The target was a bacterial carboxymuconolactone decarboxylase-like domain-containing protein: MPRVSYVHGCAKNNLINKLFGFVWSEGVIPDKTRSLITIAILASLKASQELKGHVRGALRNGCTVEEIQDVLLHCTVYCGAPAGLEAFRAANEVIQTWLASENDA

The starting antibody Fv, numbered sequentially along each chain, was: VH: QVQLVQSGAEVKKPGSSVKVSCKASGYSITFYFMHWVRQAPGQGLEWIGWIFPGTGITEYNEKFKGKATITADESTNTAYMELSSLRSEDTAVYYCARALGSLGFDYWGQGTLVTVSS VL: DIQMTQSPSTLSASVGDRVTITCRSSQSLLSRYGDNYLEWYQQKPGKAPKLLIYKASKLESGVPARFSGSGSGTEFTLTISSLQPDDFATYYCFQSYSPRGTFGQGTKVEVK

Backbone model:
Amino acid sequence: MPRVSYVHGCAKNNLINKLFGFVWSEGVIPDKTRSLITIAILASLKASQELKGHVRGALRNGCTVEEIQDVLLHCTVYCGAPAGLEAFRAANEVIQTWLASENDA
Amino acid sequence: QVQLVQSGAEVKKPGSSVKVSCKASGYSITFYFMHWVRQAPGQGLEWIGWIFPGTGITEYNEKFKGKATITADESTNTAYMELSSLRSEDTAVYYCARALGSLGFDYWGQGTLVTVSS
Amino acid sequence: DIQMTQSPSTLSASVGDRVTITCRSSQSLLSRYGDNYLEWYQQKPGKAPKLLIYKASKLESGVPARFSGSGSGTEFTLTISSLQPDDFATYYCFQSYSPRGTFGQGTKVEVK
Repeated sequence: MPRVSYVHGCAKNNLINKLFGFVWSEGVIPDKTRSLITIAILASLKASQELKGHVRGALRNGCTVEEIQDVLLHCTVYCGAPAGLEAFRAANEVIQTWLASENDA
Repeated sequence: QVQLVQSGAEVKKPGSSVKVSCKASGYSITFYFMHWVRQAPGQGLEWIGWIFPGTGITEYNEKFKGKATITADESTNTAYMELSSLRSEDTAVYYCARALGSLGFDYWGQGTLVTVSS
Repeated sequence: DIQMTQSPSTLSASVGDRVTITCRSSQSLLSRYGDNYLEWYQQKPGKAPKLLIYKASKLESGVPARFSGSGSGTEFTLTISSLQPDDFATYYCFQSYSPRGTFGQGTKVEVK
């Protein structure tokens, strides 16, 4: 009862916040973690154009290159090698651009 | 290269409506927020609302509920904002802007001037 | 809705000056994980705004290092360490803490 009531009947004003909380204050998961989850979802959908922007977003949220690569490696196991390889190629493009833009002063 | 290109300037009579388009290239709009922002002549920036095209869900500034309708068409990679029942105070430049959550508006359209006059 | 108030509304300055603009929110913009959901934008006449700072203090790619952001919770500051001719513009803060974002009213930085 309380569990179902909590999920279903979250305060109606809070429902919109929870549905869109992946970037706003009502989210329980840190922005960094949410970015990694989103990368995994887009890799599984083979949504490479969307994936590129979210890889950059993950880096801007403080994810490391190693963390992003580890998530994509995980996706290779769960989503299969074709999806994983496609995701790695798209992500590496963004990662190379990001690393180049971090020129040491 | 990410780019947002908006439809051209519009001159409208009071009581009519206008639909401004914002065509994205270089990325898919599906999993990014598209915001609309207006700026009346000589005034500051005013947030209108957003759409998340992947779900079609929108949020609006209360001031613009009933005035603005934000939509998106994933097949043409284009977002739209329609303003209804135009009045002279709706005269402004209207911008679209992309956001990935709370990481700011990293790309903006060039703006669309909507002029409402008799 | 979260109200955003900038001060000053207008600021007269000379090239080389250190410029400080403040932005206050009616509610805390600090998340439970320590992020402040505040952004700074620069706008020149006839042009779209340009993102300078996100998450209160992170410098957007391509923005000169003389720009910095600081503050937490309800009070935030944009600082230009040594004003350049290209920096005469209007500056806006924006809160992205709420699904209904809000701009400050703007601060015009103009030639003294």

All structures and binding effects here are computational predictions, not measurements.

The first mutant was heavy L103Q/light R32Y. In CDR-H3, L103 packed against target G57, R60 and N61, and its backbone hydrogen-bonded to R60; R32, in CDR-L1, grazed target G27 and V28. Computed binding went down sharply, and the mutant could not be placed reliably. Burying a polar amide in place of leucine may have been costly, though neither substitution was tested alone.

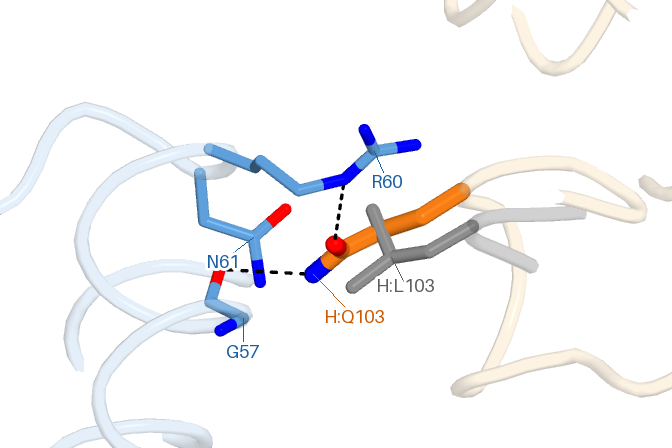
Heavy L103Q near target G57, R60 and N61, with the old side chain gray, the new one orange and target residues blue. Here and below, any dashes link polar atoms that lie close in one sampled model; only those that persist from model to model count as bonds in the text.

Heavy T58I changed a CDR-H2 residue with no lasting target contact. Computed binding stayed about level. The isoleucine also stayed out of the interface, which probably explains the tolerance, although neighboring heavy I57 picked up target I16.

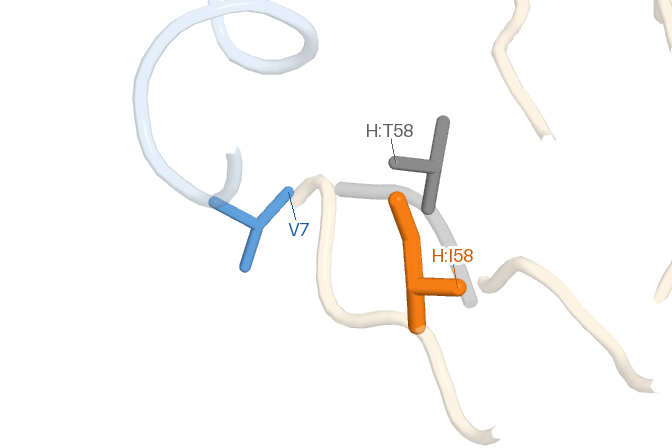
Heavy T58I with target V7.

Light Y37F removed the hydroxyl from a CDR-L1 tyrosine that lay against target W24 and S25 and hydrogen-bonded to target D31. The substitution was computed to be unfavorable, and the binding pose became uncertain. Phenylalanine keeps the ring, so the hydroxyl's bond to D31 was likely what mattered.

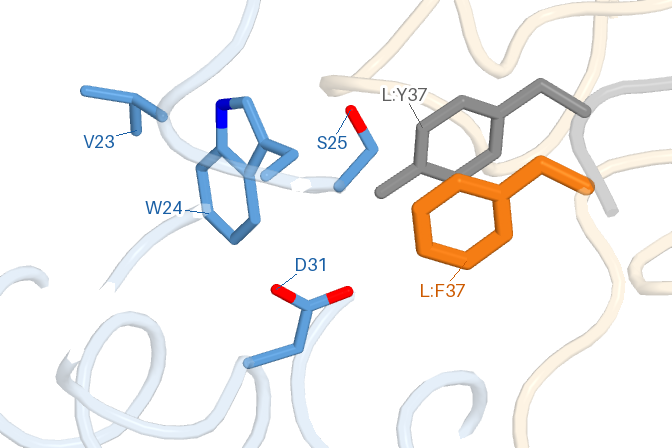
Light Y37F with target V23, W24, S25 and D31.

Heavy Y32D/light Y54K replaced two tyrosines with charged residues. Y32, in CDR-H1, packed against target G53 and H54 and hydrogen-bonded to the G53 backbone, while framework Y54 rested on target R60. The modelled interface deteriorated severely, leaving no dependable pose. Either substitution could have been responsible: aspartate cannot cover the helix as a ring does, and lysine would bring positive charge toward R60.

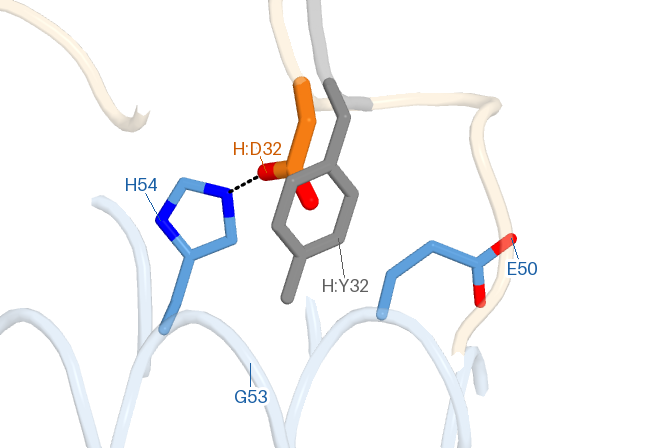
Heavy Y32D with target E50, G53 and H54.

In heavy F52L/light S98P, the original CDR-H2 phenylalanine only brushed target F20, and the CDR-L3 serine had no consistent contact. Computed binding fell steeply, with no trustworthy placement. Such sparse contacts do not explain the loss; a second proline beside light P99 may have distorted the loop.

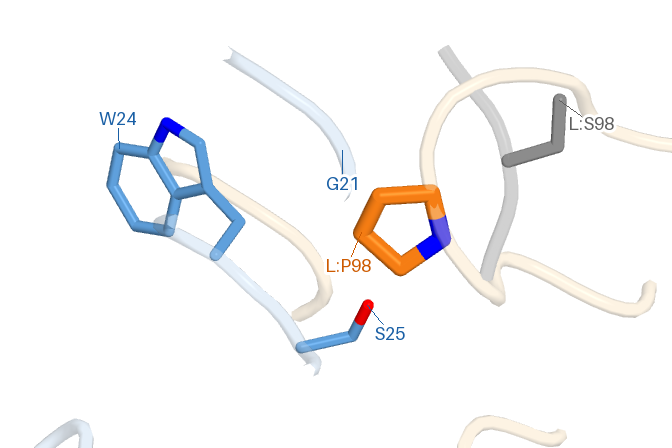
Light S98P with target G21, W24 and S25.

Heavy W50M/L103Y altered the CDR-H2 tryptophan lying on target F20 and W24, along with the leucine on target G57, R60 and N61. This pair was computed to be strongly unfavorable and gave no settled pose. Methionine offers less flat surface than tryptophan, and tyrosine may be too bulky against G57, but their effects could not be separated.

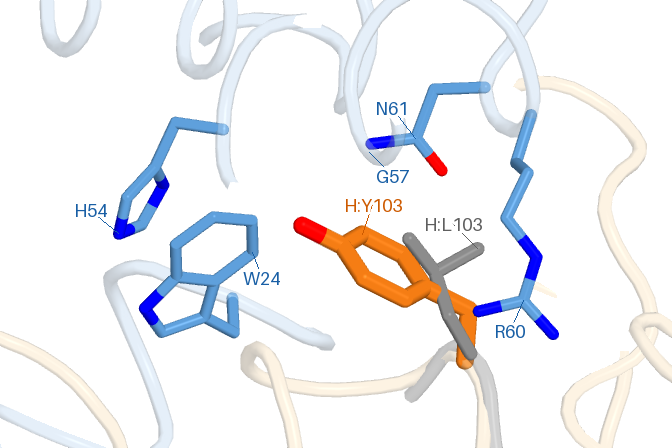
Heavy L103Y with target W24, H54, G57, R60 and N61.

Heavy F33V shrank a CDR-H1 residue that also packed against target F20 and W24. Computed binding hardly moved. Valine gave up that packing and only skimmed target G21, suggesting that the ring was dispensable.

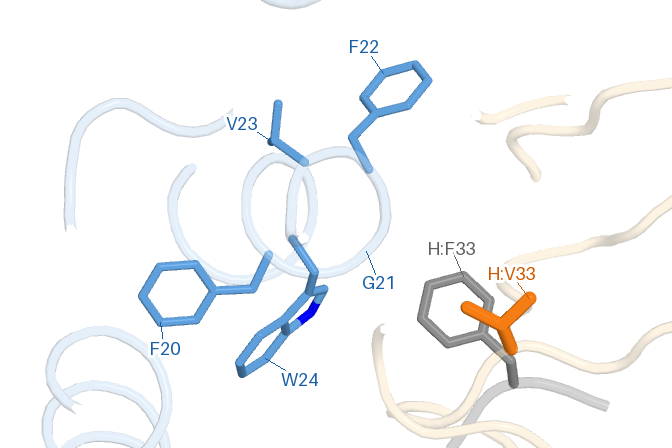
Heavy F33V with the target stretch from F20 to W24.

Heavy D106Y/light S98T changed a CDR-H3 aspartate salt-bridged to target R56, plus the non-contacting CDR-L3 serine. The pair was computed to be roughly neutral. Y106 made no stable contact and T98 lightly touched target W24, so the aspartate's salt bridge did not appear essential.

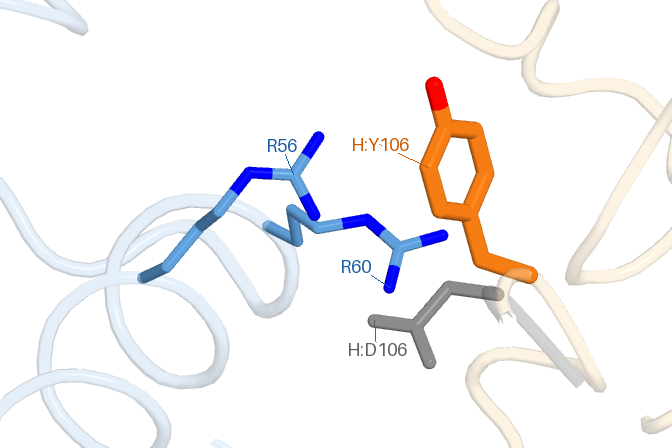
Heavy D106Y with target R56 and R60.

The next mutant was heavy F31Y/D106E. In CDR-H1, F31 packed against target L42 and E50, with a backbone hydrogen bond to target H54; D106 paired with target R56. Computed binding went up, and this became the current lead. Y31 kept the same contacts, heavy Y32 gained packing on E50, and E106 formed salt bridges with both R56 and target R60, also packing against the latter. Glutamate's longer reach is a plausible cause, though it was not isolated.

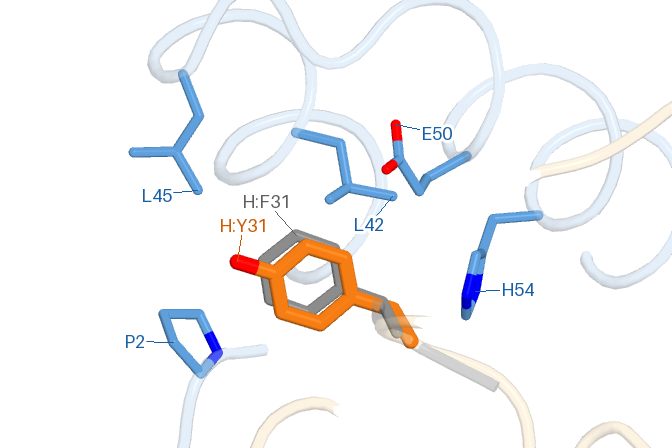
Heavy F31Y with target P2, L42, L45, E50 and H54.

Heavy Y27I replaced a CDR-H1 tyrosine that had no regular contact with the target. The modelled interface improved, and the substitution was carried forward. I27 merely grazed target Q49, too little to explain the gain; it may instead have helped position the loop.

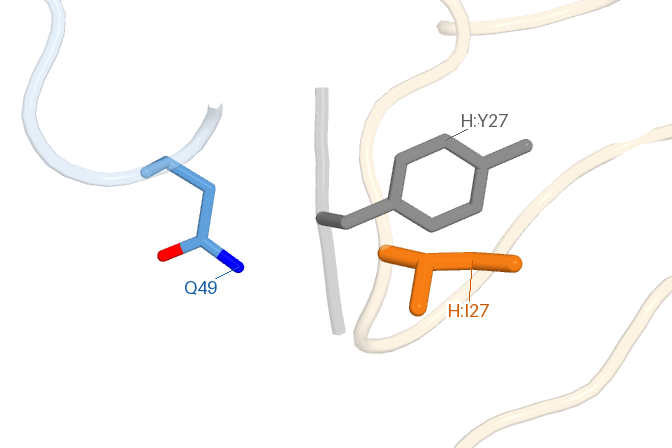
Heavy Y27I with target Q49.

Heavy L100T/light Y97L involved both CDR3 loops. L100 packed against target H54, while Y97 lay on target S25 and hydrogen-bonded to it through the backbone. Computed binding was essentially unchanged. T100 still met H54, and the L97 backbone bonded to target W24 instead, while light R32 and Y37 lost packing on target V28 and S25, respectively. This region seemed able to rearrange at little cost.

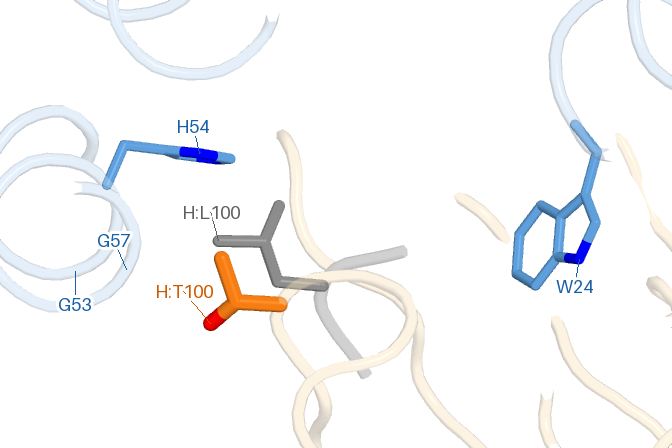
Heavy L100T with target W24, G53, H54 and G57.

Heavy T58I/G101A/light S98Y enlarged three small residues, of which only G101, in CDR-H3, touched the target, faintly at W24. The combination was computed to be favorable and became the current lead. A101 packed against W24, and the Y98 backbone took over the hydrogen bond to target S25 from light Y97. Target N17 gained a light touch from I58, packing from heavy I57 and a hydrogen bond from heavy E59, while light R32 bonded to the target E26 backbone. Since T58I had been neutral alone, alanine's added methyl and the adjusted CDR-L3 were the likelier contributors.

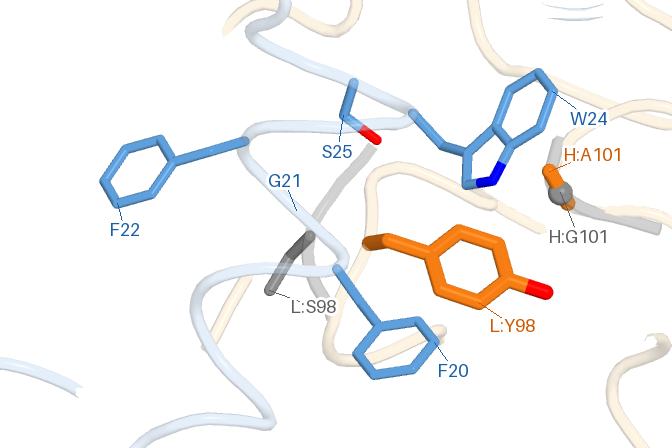
Light S98Y and heavy G101A with the target stretch from F20 to S25.

Heavy Y31F/F52Y/light Y98S reversed two earlier substitutions and added a hydroxyl to F52. In the current lead, Y31 contacted target L42, E50 and H54, F52 packed on target F20, and Y98 bonded to target S25. Computed binding went down. Both heavy-chain rings kept their contacts, but S98 only brushed target W24 and the S25 bond returned to light Y97. Heavy L100 lost packing on W24, and light R32 lost its bond to target E26. Undoing the CDR-L3 arrangement may have hurt, although the heavy-chain substitutions could have contributed.

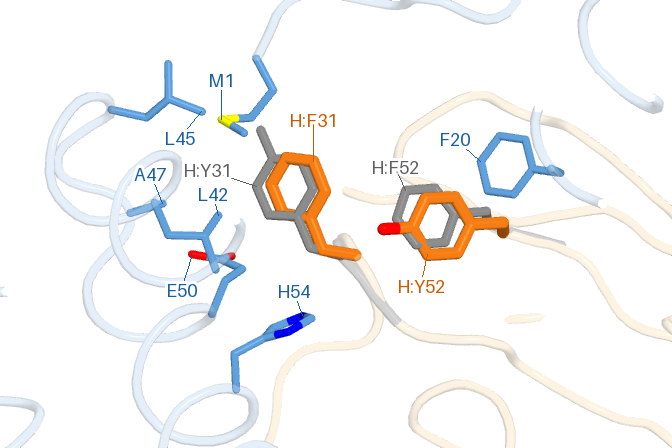
Heavy Y31F and F52Y with target residues including F20, L42, E50 and H54.

Heavy L100I changed the branching of a leucine that now touched both target W24 and H54. The modelled interface was no better or worse. Isoleucine kept only H54, and heavy S28 gained packing on target Q49. As with threonine, retaining the H54 contact appeared sufficient.

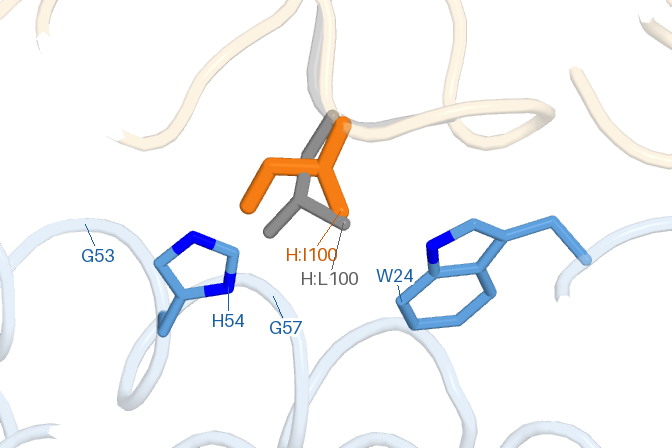
Heavy L100I with target W24, G53, H54 and G57.

In heavy F33K/I57V, the phenylalanine had packed on target F20 and W24, and the CDR-H2 isoleucine on target I16, N17 and F20. Computed binding dropped heavily. V57 kept those partners, whereas K33 retained only F20. Heavy S28 gained target Q49, but heavy E59 lost its bond to N17, heavy L100 its packing on W24, and light Y37 its bond to the W24 backbone. Because valine had been tolerated at heavy 33, a charge in this aromatic patch was a likelier problem than loss of the ring.

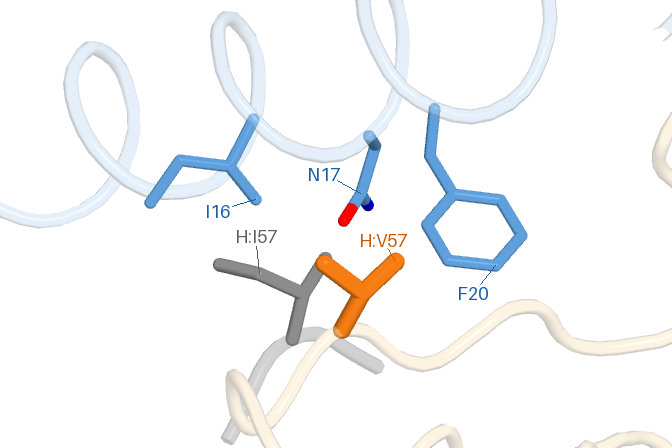
Heavy I57V with target I16, N17 and F20.

Heavy F33L/light Y33H changed that same phenylalanine on target F20 and W24, together with a CDR-L1 tyrosine that packed along target V28, I29 and P30 and hydrogen-bonded to the V28 backbone. The modelled interface improved, and both substitutions were kept. H33 preserved the tyrosine's contacts with a smaller ring, and L33 packed on F20 alone. Light Y98 gained F20, while heavy I57 lost it and heavy L100 lost W24. Leucine may have let the patch repack while keeping it nonpolar, but the contacts did not show which substitution helped.

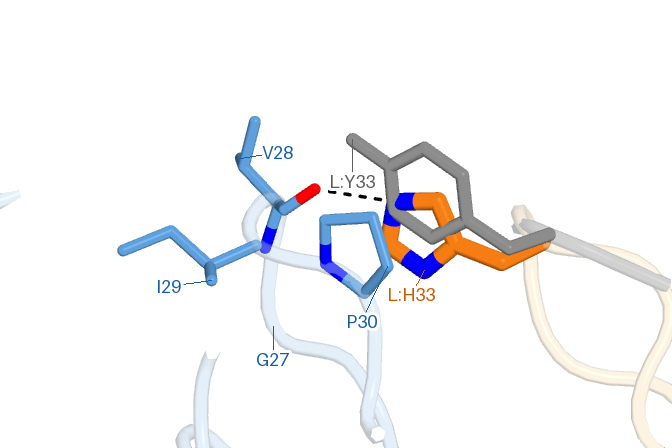
Light Y33H with target G27, V28, I29 and P30.

That mutant was the best overall, with computed binding far above the start. It carried heavy Y27I/F31Y/F33L/T58I/G101A/D106E and light Y33H/S98Y: VH: QVQLVQSGAEVKKPGSSVKVSCKASGISITYYLMHWVRQAPGQGLEWIGWIFPGTGIIEYNEKFKGKATITADESTNTAYMELSSLRSEDTAVYYCARALASLGFEYWGQGTLVTVSS VL: DIQMTQSPSTLSASVGDRVTITCRSSQSLLSRHGDNYLEWYQQKPGKAPKLLIYKASKLESGVPARFSGSGSGTEFTLTISSLQPDDFATYYCFQSYYPRGTFGQGTKVEVK

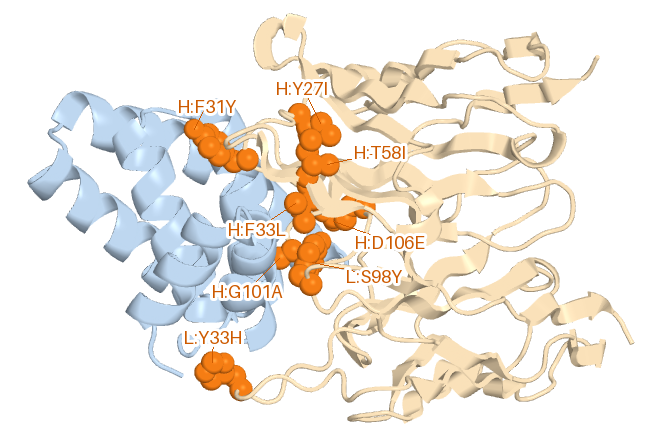
The final complex, with the target pale blue, the antibody pale orange and side chains differing from the start as orange spheres.

The predictions favored nonpolar cover over target F20 and W24, supplied by heavy L33, W50, F52 and A101 and light Y98. Around target E50, G53 and H54, the best designs had tyrosines at heavy 31 and 32. Target R56 and R60 suited glutamate at heavy 106, alongside heavy L103 and light Y54 for packing and light E60 for another salt bridge to R60. Target D31 called for the hydroxyl of light Y37, with light K55 providing opposite charge, and the target V28–P30 loop accepted a hydrogen-bonding ring, tyrosine or histidine, at light 33. Isoleucine was preferred to tyrosine at heavy 27, while heavy 100 tolerated leucine, isoleucine or threonine.

The clearest substitution to avoid was light Y37F. The predictions also argued against charge at heavy 32, heavy 33 or light 54, glutamine or tyrosine at heavy 103, smaller side chains at heavy 50 or 52, and proline at light 98, though each of these was seen only in combination with another substitution.